The target is the growth inhibitor PemK, from unclassified Limnohabitans.

Target sequence: MTSKPSFSVGDVVMIVFPYTDLSSNKLRPAVLITHPDRDGDFIAAAVTSKSGHEGSLPLSNTDMVAGNLKKDSYIRADKLFTFHASIVKRNIGQVKPGIVRNTLNVLCPVLGCC

Starting minibinder sequence: ETEFPYILKLRNKNGIIVVRSTDENKMRILLSIIKEIAKSKGLKVSPDFVEVIPKSKKIIFGIEIEIQ

Co-folded model of the target and the binder:
């Protein structure tokens, strides 16, 4: 009965982002920083291949415990999304445990929790 | 039409975090949690600044707070 996609903190997922002026959807990578809540929503940080963003964290295949990135990337700890799991198209892997902690460490001073 | 029409901005001297959401209720829950954490650390949280965004449909509205 429950053929469920199982999502965990640290999963790297591809998300469908609808464009308002286009019929095509673009897939964007993100790293989950929470488990899905009771409604199936979670919080994720954007992943980009573009360097130069202040406070971004490098993310390469040596940071992955499962799956592979096509190219070296960065986690944008200052660019978060909340969304329902239904917009996730695929799970492409999972980061090492410390990567999520490092992401939270970048967030924490801005949130005032450290 | 719009990607994530609800925006929460969190500002202090250390930077800005932008959270975009597809769900107003989830944005407000997150805002409440963030305020609670800040207050538990003895930080001051500004009143909510609510900005109703024009009819562009990109953002229905946003809330900004400052944490000191």
């Amino acid at each position: 009965m429950t053929s469920k996609p199982s999502f965990s903190v640290g999963d790297v997922v591809m998300i469908v982002f609808p464009y308002t002026d286009l019929s095509s959807n673009k897939l964007r990578p993100a790293v989950l920083i929470t488990h899905p809540d009771r409604d199936g929503d979670f919080i994720a940080a954007a992943v980009t291949s573009k360097s130069g963003h202040e406070g971004s964290l490098p993310l390469s295949n040596t940071d992955m415990v499962a799956g592979n990135l096509k190219k070296d990337s960065y986690i944008r700890a200052d660019k978060l999304f909340t969304f329902h799991a239904s917009i996730v198209k695929r799970n492409i892997g999972q980061v090492k445990p410390g990567i999520v902690r490092n992401t939270l460490n970048v967030l924490c001073p801005v949130l005032g929790c450290c | 039409e719009t990607e994530f029409p609800y925006i929460l901005k969190l500002r202090n001297k250390n930077g800005i975090i932008v959270v975009r959401s597809t769900d107003e209720n989830k944005m407000r829950i997150l805002l409440s949690i963030i305020k609670e954490i800040a207050k538990s650390k003895g930080l001051k949280v500004s009143p909510d600044f609510v900005e109703v965004i024009p009819k562009s449909k990109k953002i229905i509205f946003g809330i900004e707070i400052e944490i000191q």

All structures and binding effects here come from computation, not measurement.

The thing to know about I17V with V18E is that the pair is predicted to strengthen the interaction. Both lie in binder strand 2, which pairs with the target through backbone hydrogen bonds from position 18 to Asp78 and Leu80. Glu18 keeps those bonds, and the smaller Val17 still packs against the target's Asp78, Leu80, Leu107, Val110 and Leu111. These unchanged contacts leave the gain unexplained. The mutant becomes the parent sequence, on which further mutations are made.

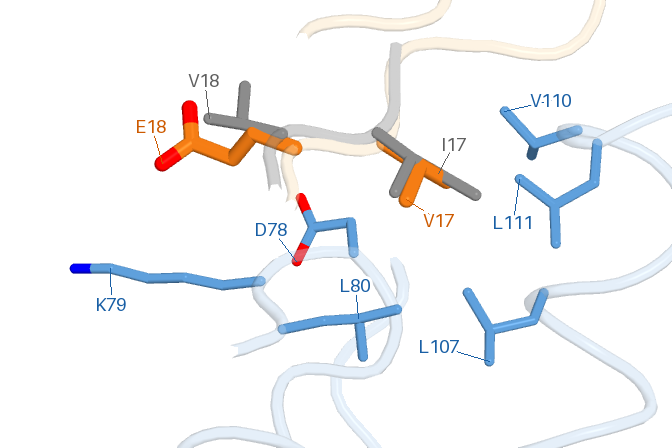
I17V and V18E beside target Asp78, Lys79, Leu80 and Leu111, with old side chains gray, new ones orange and target residues blue. The close-ups each come from a single predicted structure, whose polar contacts are dashed; only those that persist from model to model count as bonds in the text.

Note on P5I, E18D and R20K together: they greatly weaken predicted affinity. In the parent, Glu18 and Arg20 supply the backbone pairing, while Pro5 makes no steady contact. The mutant has no reliable bound arrangement, so the cause cannot be traced, and it is dropped.

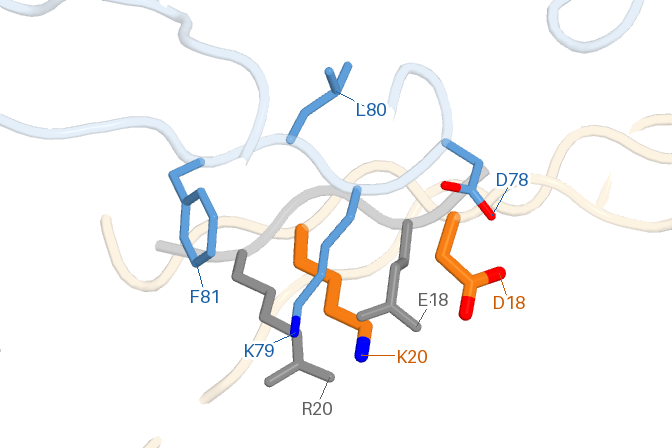
R20K and E18D, overlaid on the parent's pose, near target Asp78, Lys79, Leu80 and Phe81.

Against the target, the I16E, R20T, T22H mutant is predicted to perform better than the parent. Thr20 keeps the backbone bonds to target Leu80 and Thr82, packs on Phe17 as well as Phe81, and removes a positive charge from beside Lys79, plausibly easing repulsion. The binder's loop residue His22 gains a hydrogen bond to target Asp41, while position 16 stays peripheral. All three carry forward.

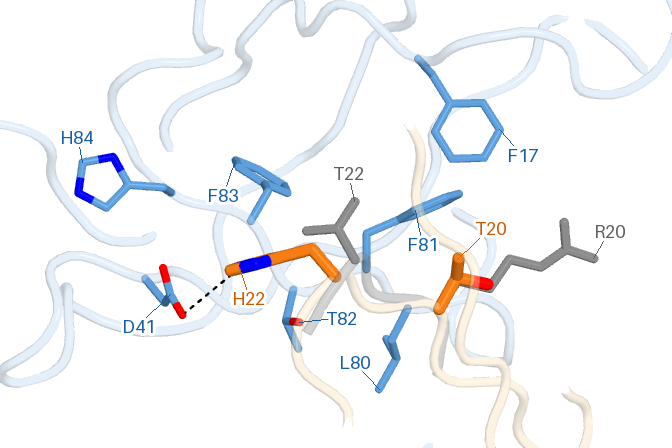
R20T and T22H with target Phe17, Asp41, Phe81 and Thr82.

Benchmarked against the parent, the E18V mutant ranks far lower for predicted binding. No dependable pose remains, although the starting design managed one with valine here. Backbone bonds need no particular side chain, so glutamate may matter for its charge, which complements the neighbouring target Lys79. Glu18 stays.

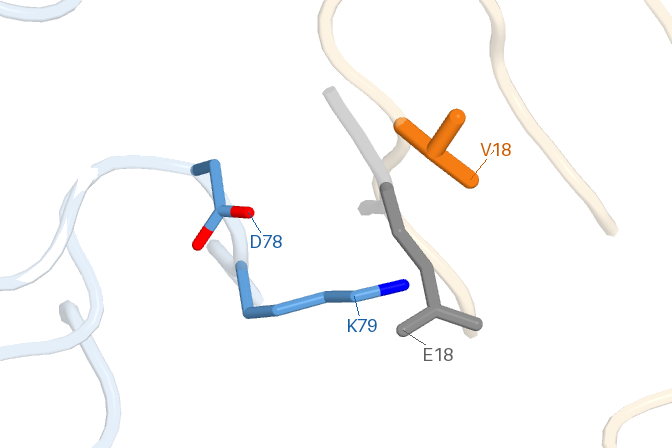
E18V next to target Asp78 and Lys79.

Combining P5I, V19I, I37R and I67N makes modelled binding stronger. Ile5, in binder strand 1, picks up the target's Phe17, Pro18 and Tyr19, and Ile19 rests on Leu80 as valine did. In helix 1, Arg37 reaches the target's tail, hydrogen bonding to the Gly112 backbone and packing on Cys113. Asn67 makes no steady contact. The wider interface may explain the gain, and all four join the parent sequence.

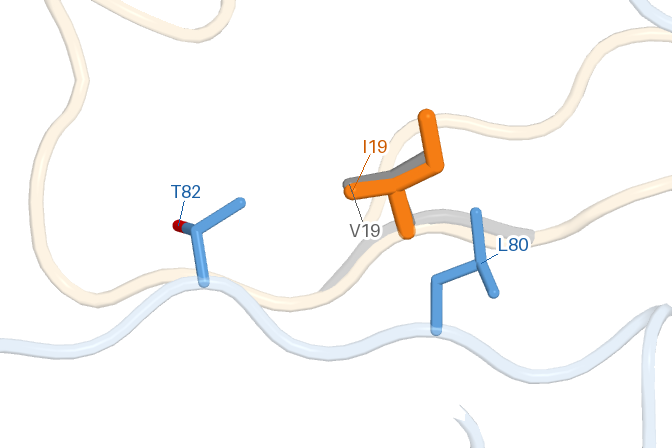
V19I beside target Leu80 and Thr82.

The thing to know about T2L, N14W, G15F and E18Y is that together they are expected to weaken the interaction severely. The binder's Asn14 had bonded to the backbone of target Pro109, Gly15 grazed Val110, and Glu18 lay against Lys79, while Thr2 had no steady partner. Aromatic rings may crowd this region, but without a credible pose that is a guess. None is kept.

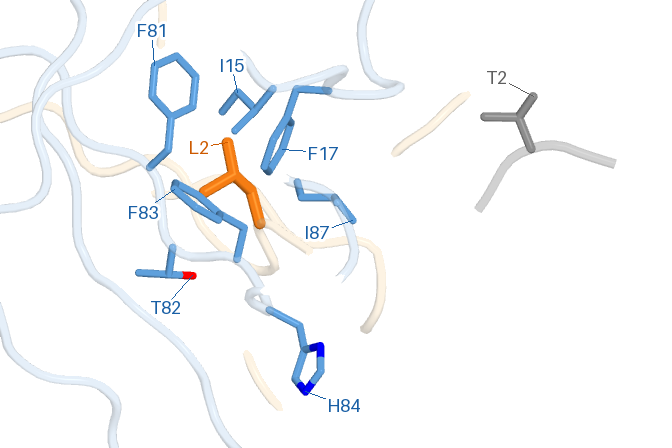
T2L, overlaid on the parent's pose, near target Phe17, Phe83, His84 and Ile87.

Note on E16K, H22W and K26N: the set weakens predicted affinity. Lys26, in binder helix 1, forms salt bridges with the target's Asp37, Asp39 and Asp41, and neutral asparagine gives them up, a likely cost. Trp22 trades target Phe17 for Ile87 while keeping Pro18, and Lys16 remains marginal. The binder's Glu18 gains a salt bridge to target Lys79, but that does not rescue the mutant, and the parent stands.

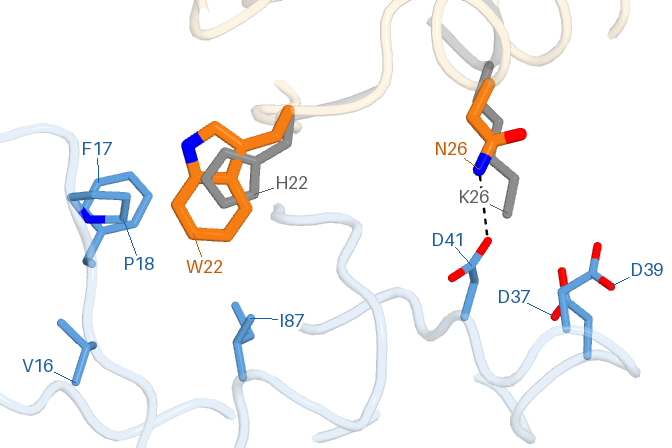
H22W and K26N with target Phe17, Pro18, Asp37, Asp39, Asp41 and Ile87.

Against the target, the E1M, T2K, N12K, E36R mutant performs worse than the parent in the prediction. Only binder position 12 is in steady contact: lysine still packs on target Val110 but loses asparagine's hydrogen bond to its backbone. The binder's Val17 also slips off Leu80 and Leu111, so looser hydrophobic packing may contribute. These mutations are discarded.

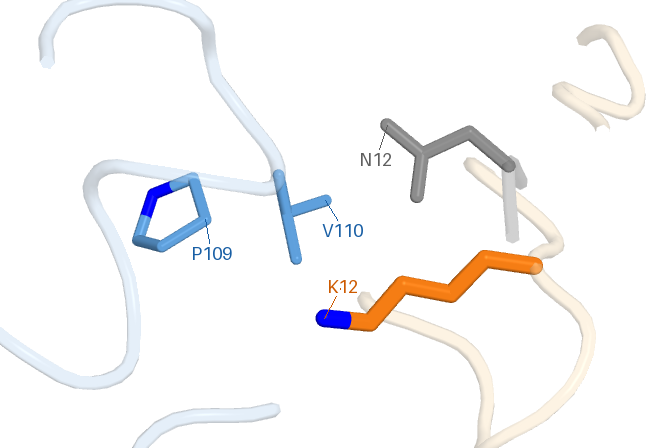
N12K beside target Pro109 and Val110.

Benchmarked against the parent, the T2F, N14A, T20Y, R37L mutant ranks about equally for predicted binding. Tyr20 extends its packing to target Tyr19 and Lys79, whereas Ala14 and Leu37 give up hydrogen bonds to the backbones of Pro109 and Gly112. The binder's Phe2 finds no steady partner. Gains and losses may cancel, or each may matter little. The parent is retained.

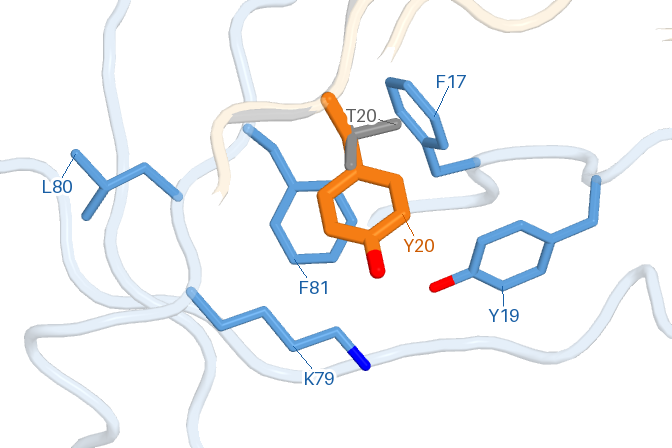
T20Y among target Phe17, Tyr19, Lys79 and Phe81.

L10M with I19F makes computed binding much weaker. Met10, in binder strand 1, touches target Leu111 as leucine did, and Phe19 reaches Leu111 in addition to Leu80. Meanwhile the binder's Val17 loses target Asp78, hinting that the large ring displaces the strand, though methionine could share the blame. Neither is adopted.

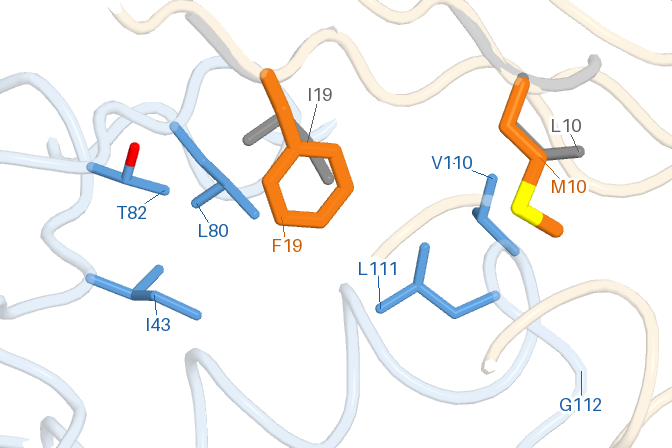
I19F and L10M near target Leu80, Val110 and Leu111.

The thing to know about H22L is that it is predicted to leave the interaction much as it is. Leucine packs on target Phe17 and Pro18, just as histidine does in the current parent, suggesting that this loop position needs no polar group. The binder's Ser21 loses its hydrogen bond to target Thr82 without evident cost. His22 remains.

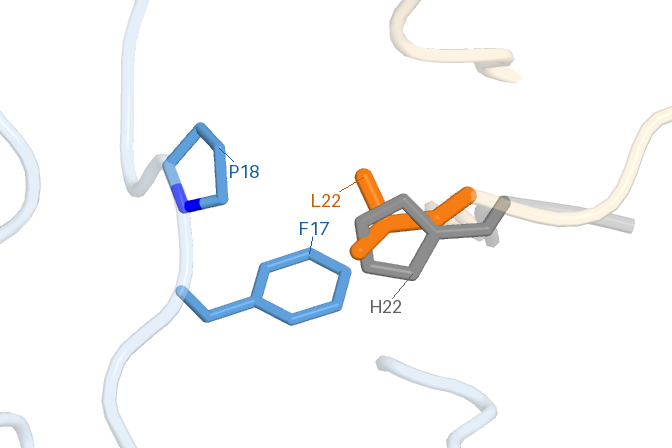
H22L against target Phe17 and Pro18.

Note on E18D, I19T, K41R and K58F: together they sharply weaken predicted affinity. The mutations shorten the acidic side chain beside target Lys79 and put polar threonine by hydrophobic Leu80. They also replace the binder's Lys41, which bonded to the target's Gly112 backbone, and Lys58, which lay on Tyr19. No trustworthy pose emerges to separate these effects, and the set is rejected.

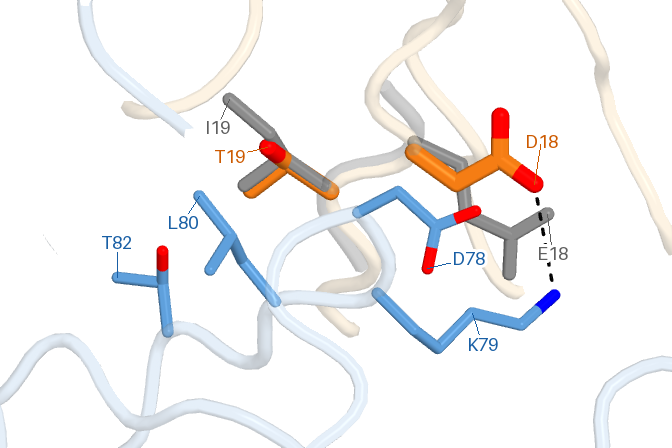
E18D and I19T near target Asp78, Lys79, Leu80 and Thr82.

Against the target, the T20L mutant is expected to perform on par with the parent. Leu20 preserves the backbone pairing and the packing on target Phe17 and Phe81, and adds Tyr19 and Lys79, while the binder's Asn14 and Ser21 lose contacts. As with tyrosine, extra reach here brings no net benefit. Thr20 is kept.

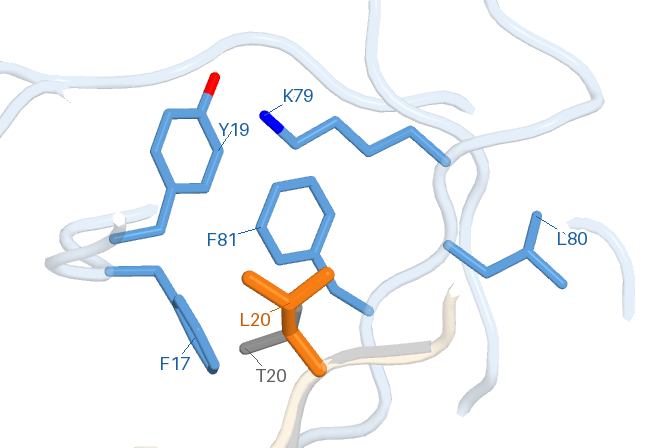
T20L among target Phe17, Tyr19, Lys79 and Phe81.

Benchmarked against the parent, the L10V mutant ranks higher for predicted binding. Valine packs on target Val110 as well as Leu111, and the binder's Arg37 settles against Gly112, although Asn12 and Ser21 lose hydrogen bonds to target Val110 and Thr82. A compact, strand-favouring side chain may let the end of the target's helix sit more snugly. This mutant becomes the parent sequence.

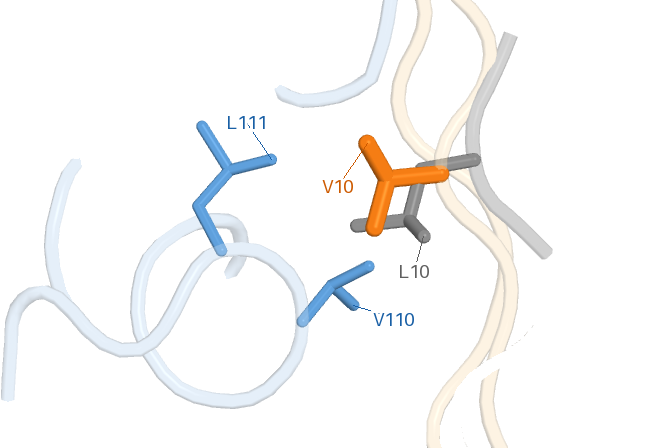
L10V beside target Val110 and Leu111.

S21F makes modelled binding no different, or nearly so. At this end of binder strand 2, serine only brushes target Phe17 and Thr82, whereas phenylalanine packs on Thr82. Neighbouring contacts reshuffle, with the binder's Ile19 gaining Leu111 and Thr20 losing Phe17. The position seems to have room to spare, and Ser21 stays.

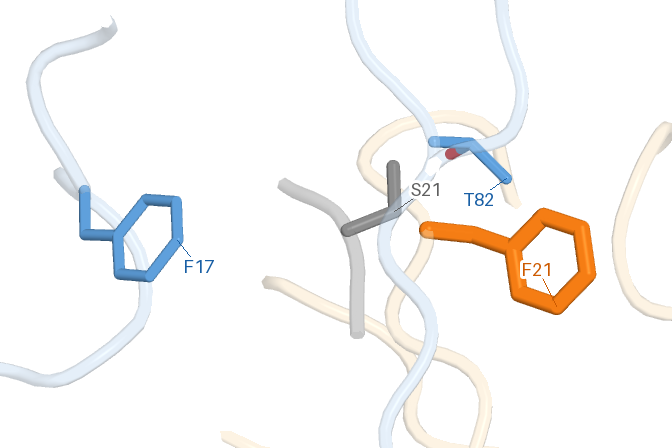
S21F near target Phe17 and Thr82.

The thing to know about G15A, V17L and T20V is that the combination greatly weakens the predicted interaction. Ala15 and Val20 keep their predecessors' contacts, but Leu17 loses target Leu107, and the binder's Asn12, Asn14 and Arg37 lose packing on Val110, Pro109 and Gly112. Leucine may fit the hydrophobic patch poorly, or alanine may strain a backbone that needs glycine. The parent is unchanged.

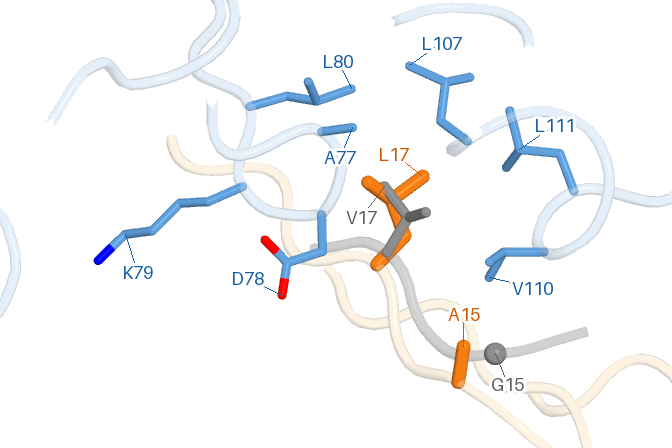
V17L and G15A with target Asp78, Leu80, Leu107, Val110 and Leu111.

Note on V10Y, G15V and E16H: they weaken predicted affinity drastically. All three binder positions lie by target Val110, with Val10 packed against it and the others only skimming it. Extra bulk at 10 and 15 could obstruct the target's helix, but there is no convincing pose to check. The mutant is set aside.

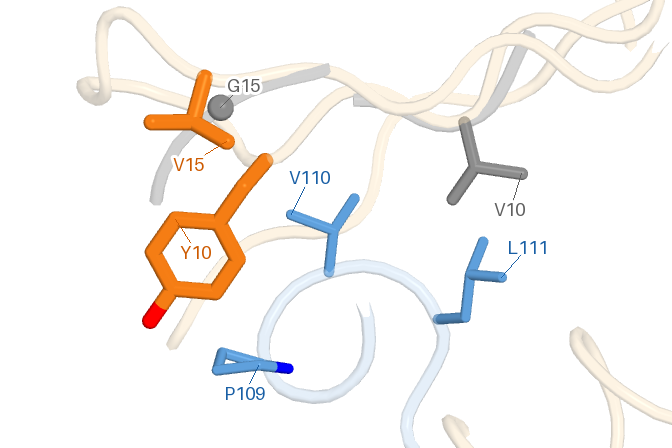
V10Y and G15V, overlaid on the parent's pose, near target Pro109, Val110 and Leu111.

Against the target, the E16D, V17I mutant is predicted to perform worse than the parent. Ile17 touches the same target residues as valine, and Asp16 is as peripheral as glutamate. The binder's Arg37 loses Gly112, but Asn12 and Ser21 gain hydrogen bonds, so the contacts offer no clear explanation. The result is consistent with a preference for valine at 17, without isolating it. Neither mutation is kept.

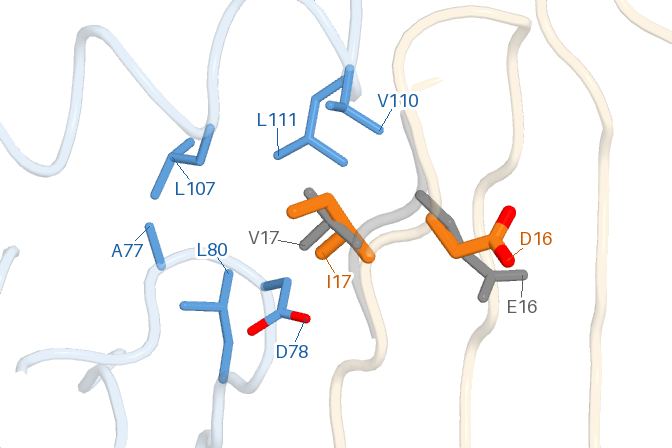
V17I and E16D with target Asp78, Leu80, Leu107, Val110 and Leu111.

Benchmarked against the parent, the V10P, E18D mutant ranks far lower for predicted binding. Asp18 keeps the backbone pairing but loses the salt bridge and packing that Glu18 makes with target Lys79, presumably because it is too short. Pro10 holds target Leu111 but loses Val110, and proline, lacking a backbone NH, may disturb binder strand 1. Both are dropped.

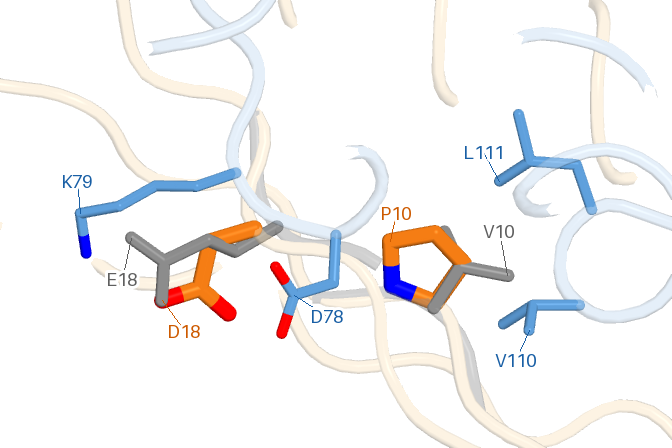
E18D and V10P near target Asp78, Lys79, Val110 and Leu111.

The best design overall is the L10V mutant, which also carries P5I, I16E, I17V, V18E, V19I, R20T, T22H, I37R and I67N. It ranks far above the start for predicted binding, and its modelled interface is confident.

Final sequence: ETEFIYILKVRNKNGEVEITSHDENKMRILLSIIKERAKSKGLKVSPDFVEVIPKSKKIIFGIEIENQ

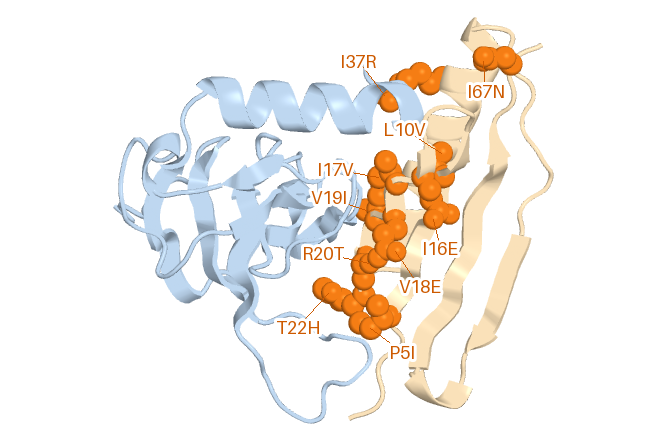
The final complex, with the target pale blue, the binder pale orange and side chains that differ from the start as orange spheres.

The predictions favor a binder strand whose positions 18 and 20 pair with the backbone of target Asp78, Leu80 and Thr82. Glutamate is preferred at 18, where it can reach target Lys79; valine alone, and every combination containing aspartate or tyrosine there, fares far worse. Position 20 accepts threonine, leucine or tyrosine against target Phe17 and Phe81, and a positive charge seems best avoided.

For the target's hydrophobic patch of Leu80, Leu107, Val110 and Leu111, the predictions favor compact, branched side chains: binder Val10, Val17 and Ile19. Mutants with larger residues at these positions, proline at 10 or a replacement for Gly15 rank lower, although each carries other mutations too.

Around this core, the favored design sets Lys26 against the target's Asp37, Asp39 and Asp41, Asn12 and Asn14 by Pro109 and Val110, and Arg37 and Lys41 along Gly112 and Cys113. Binder positions 21 and 22 tolerate hydrophobic replacements, but added packing at 20 or 21 brings no predicted gain.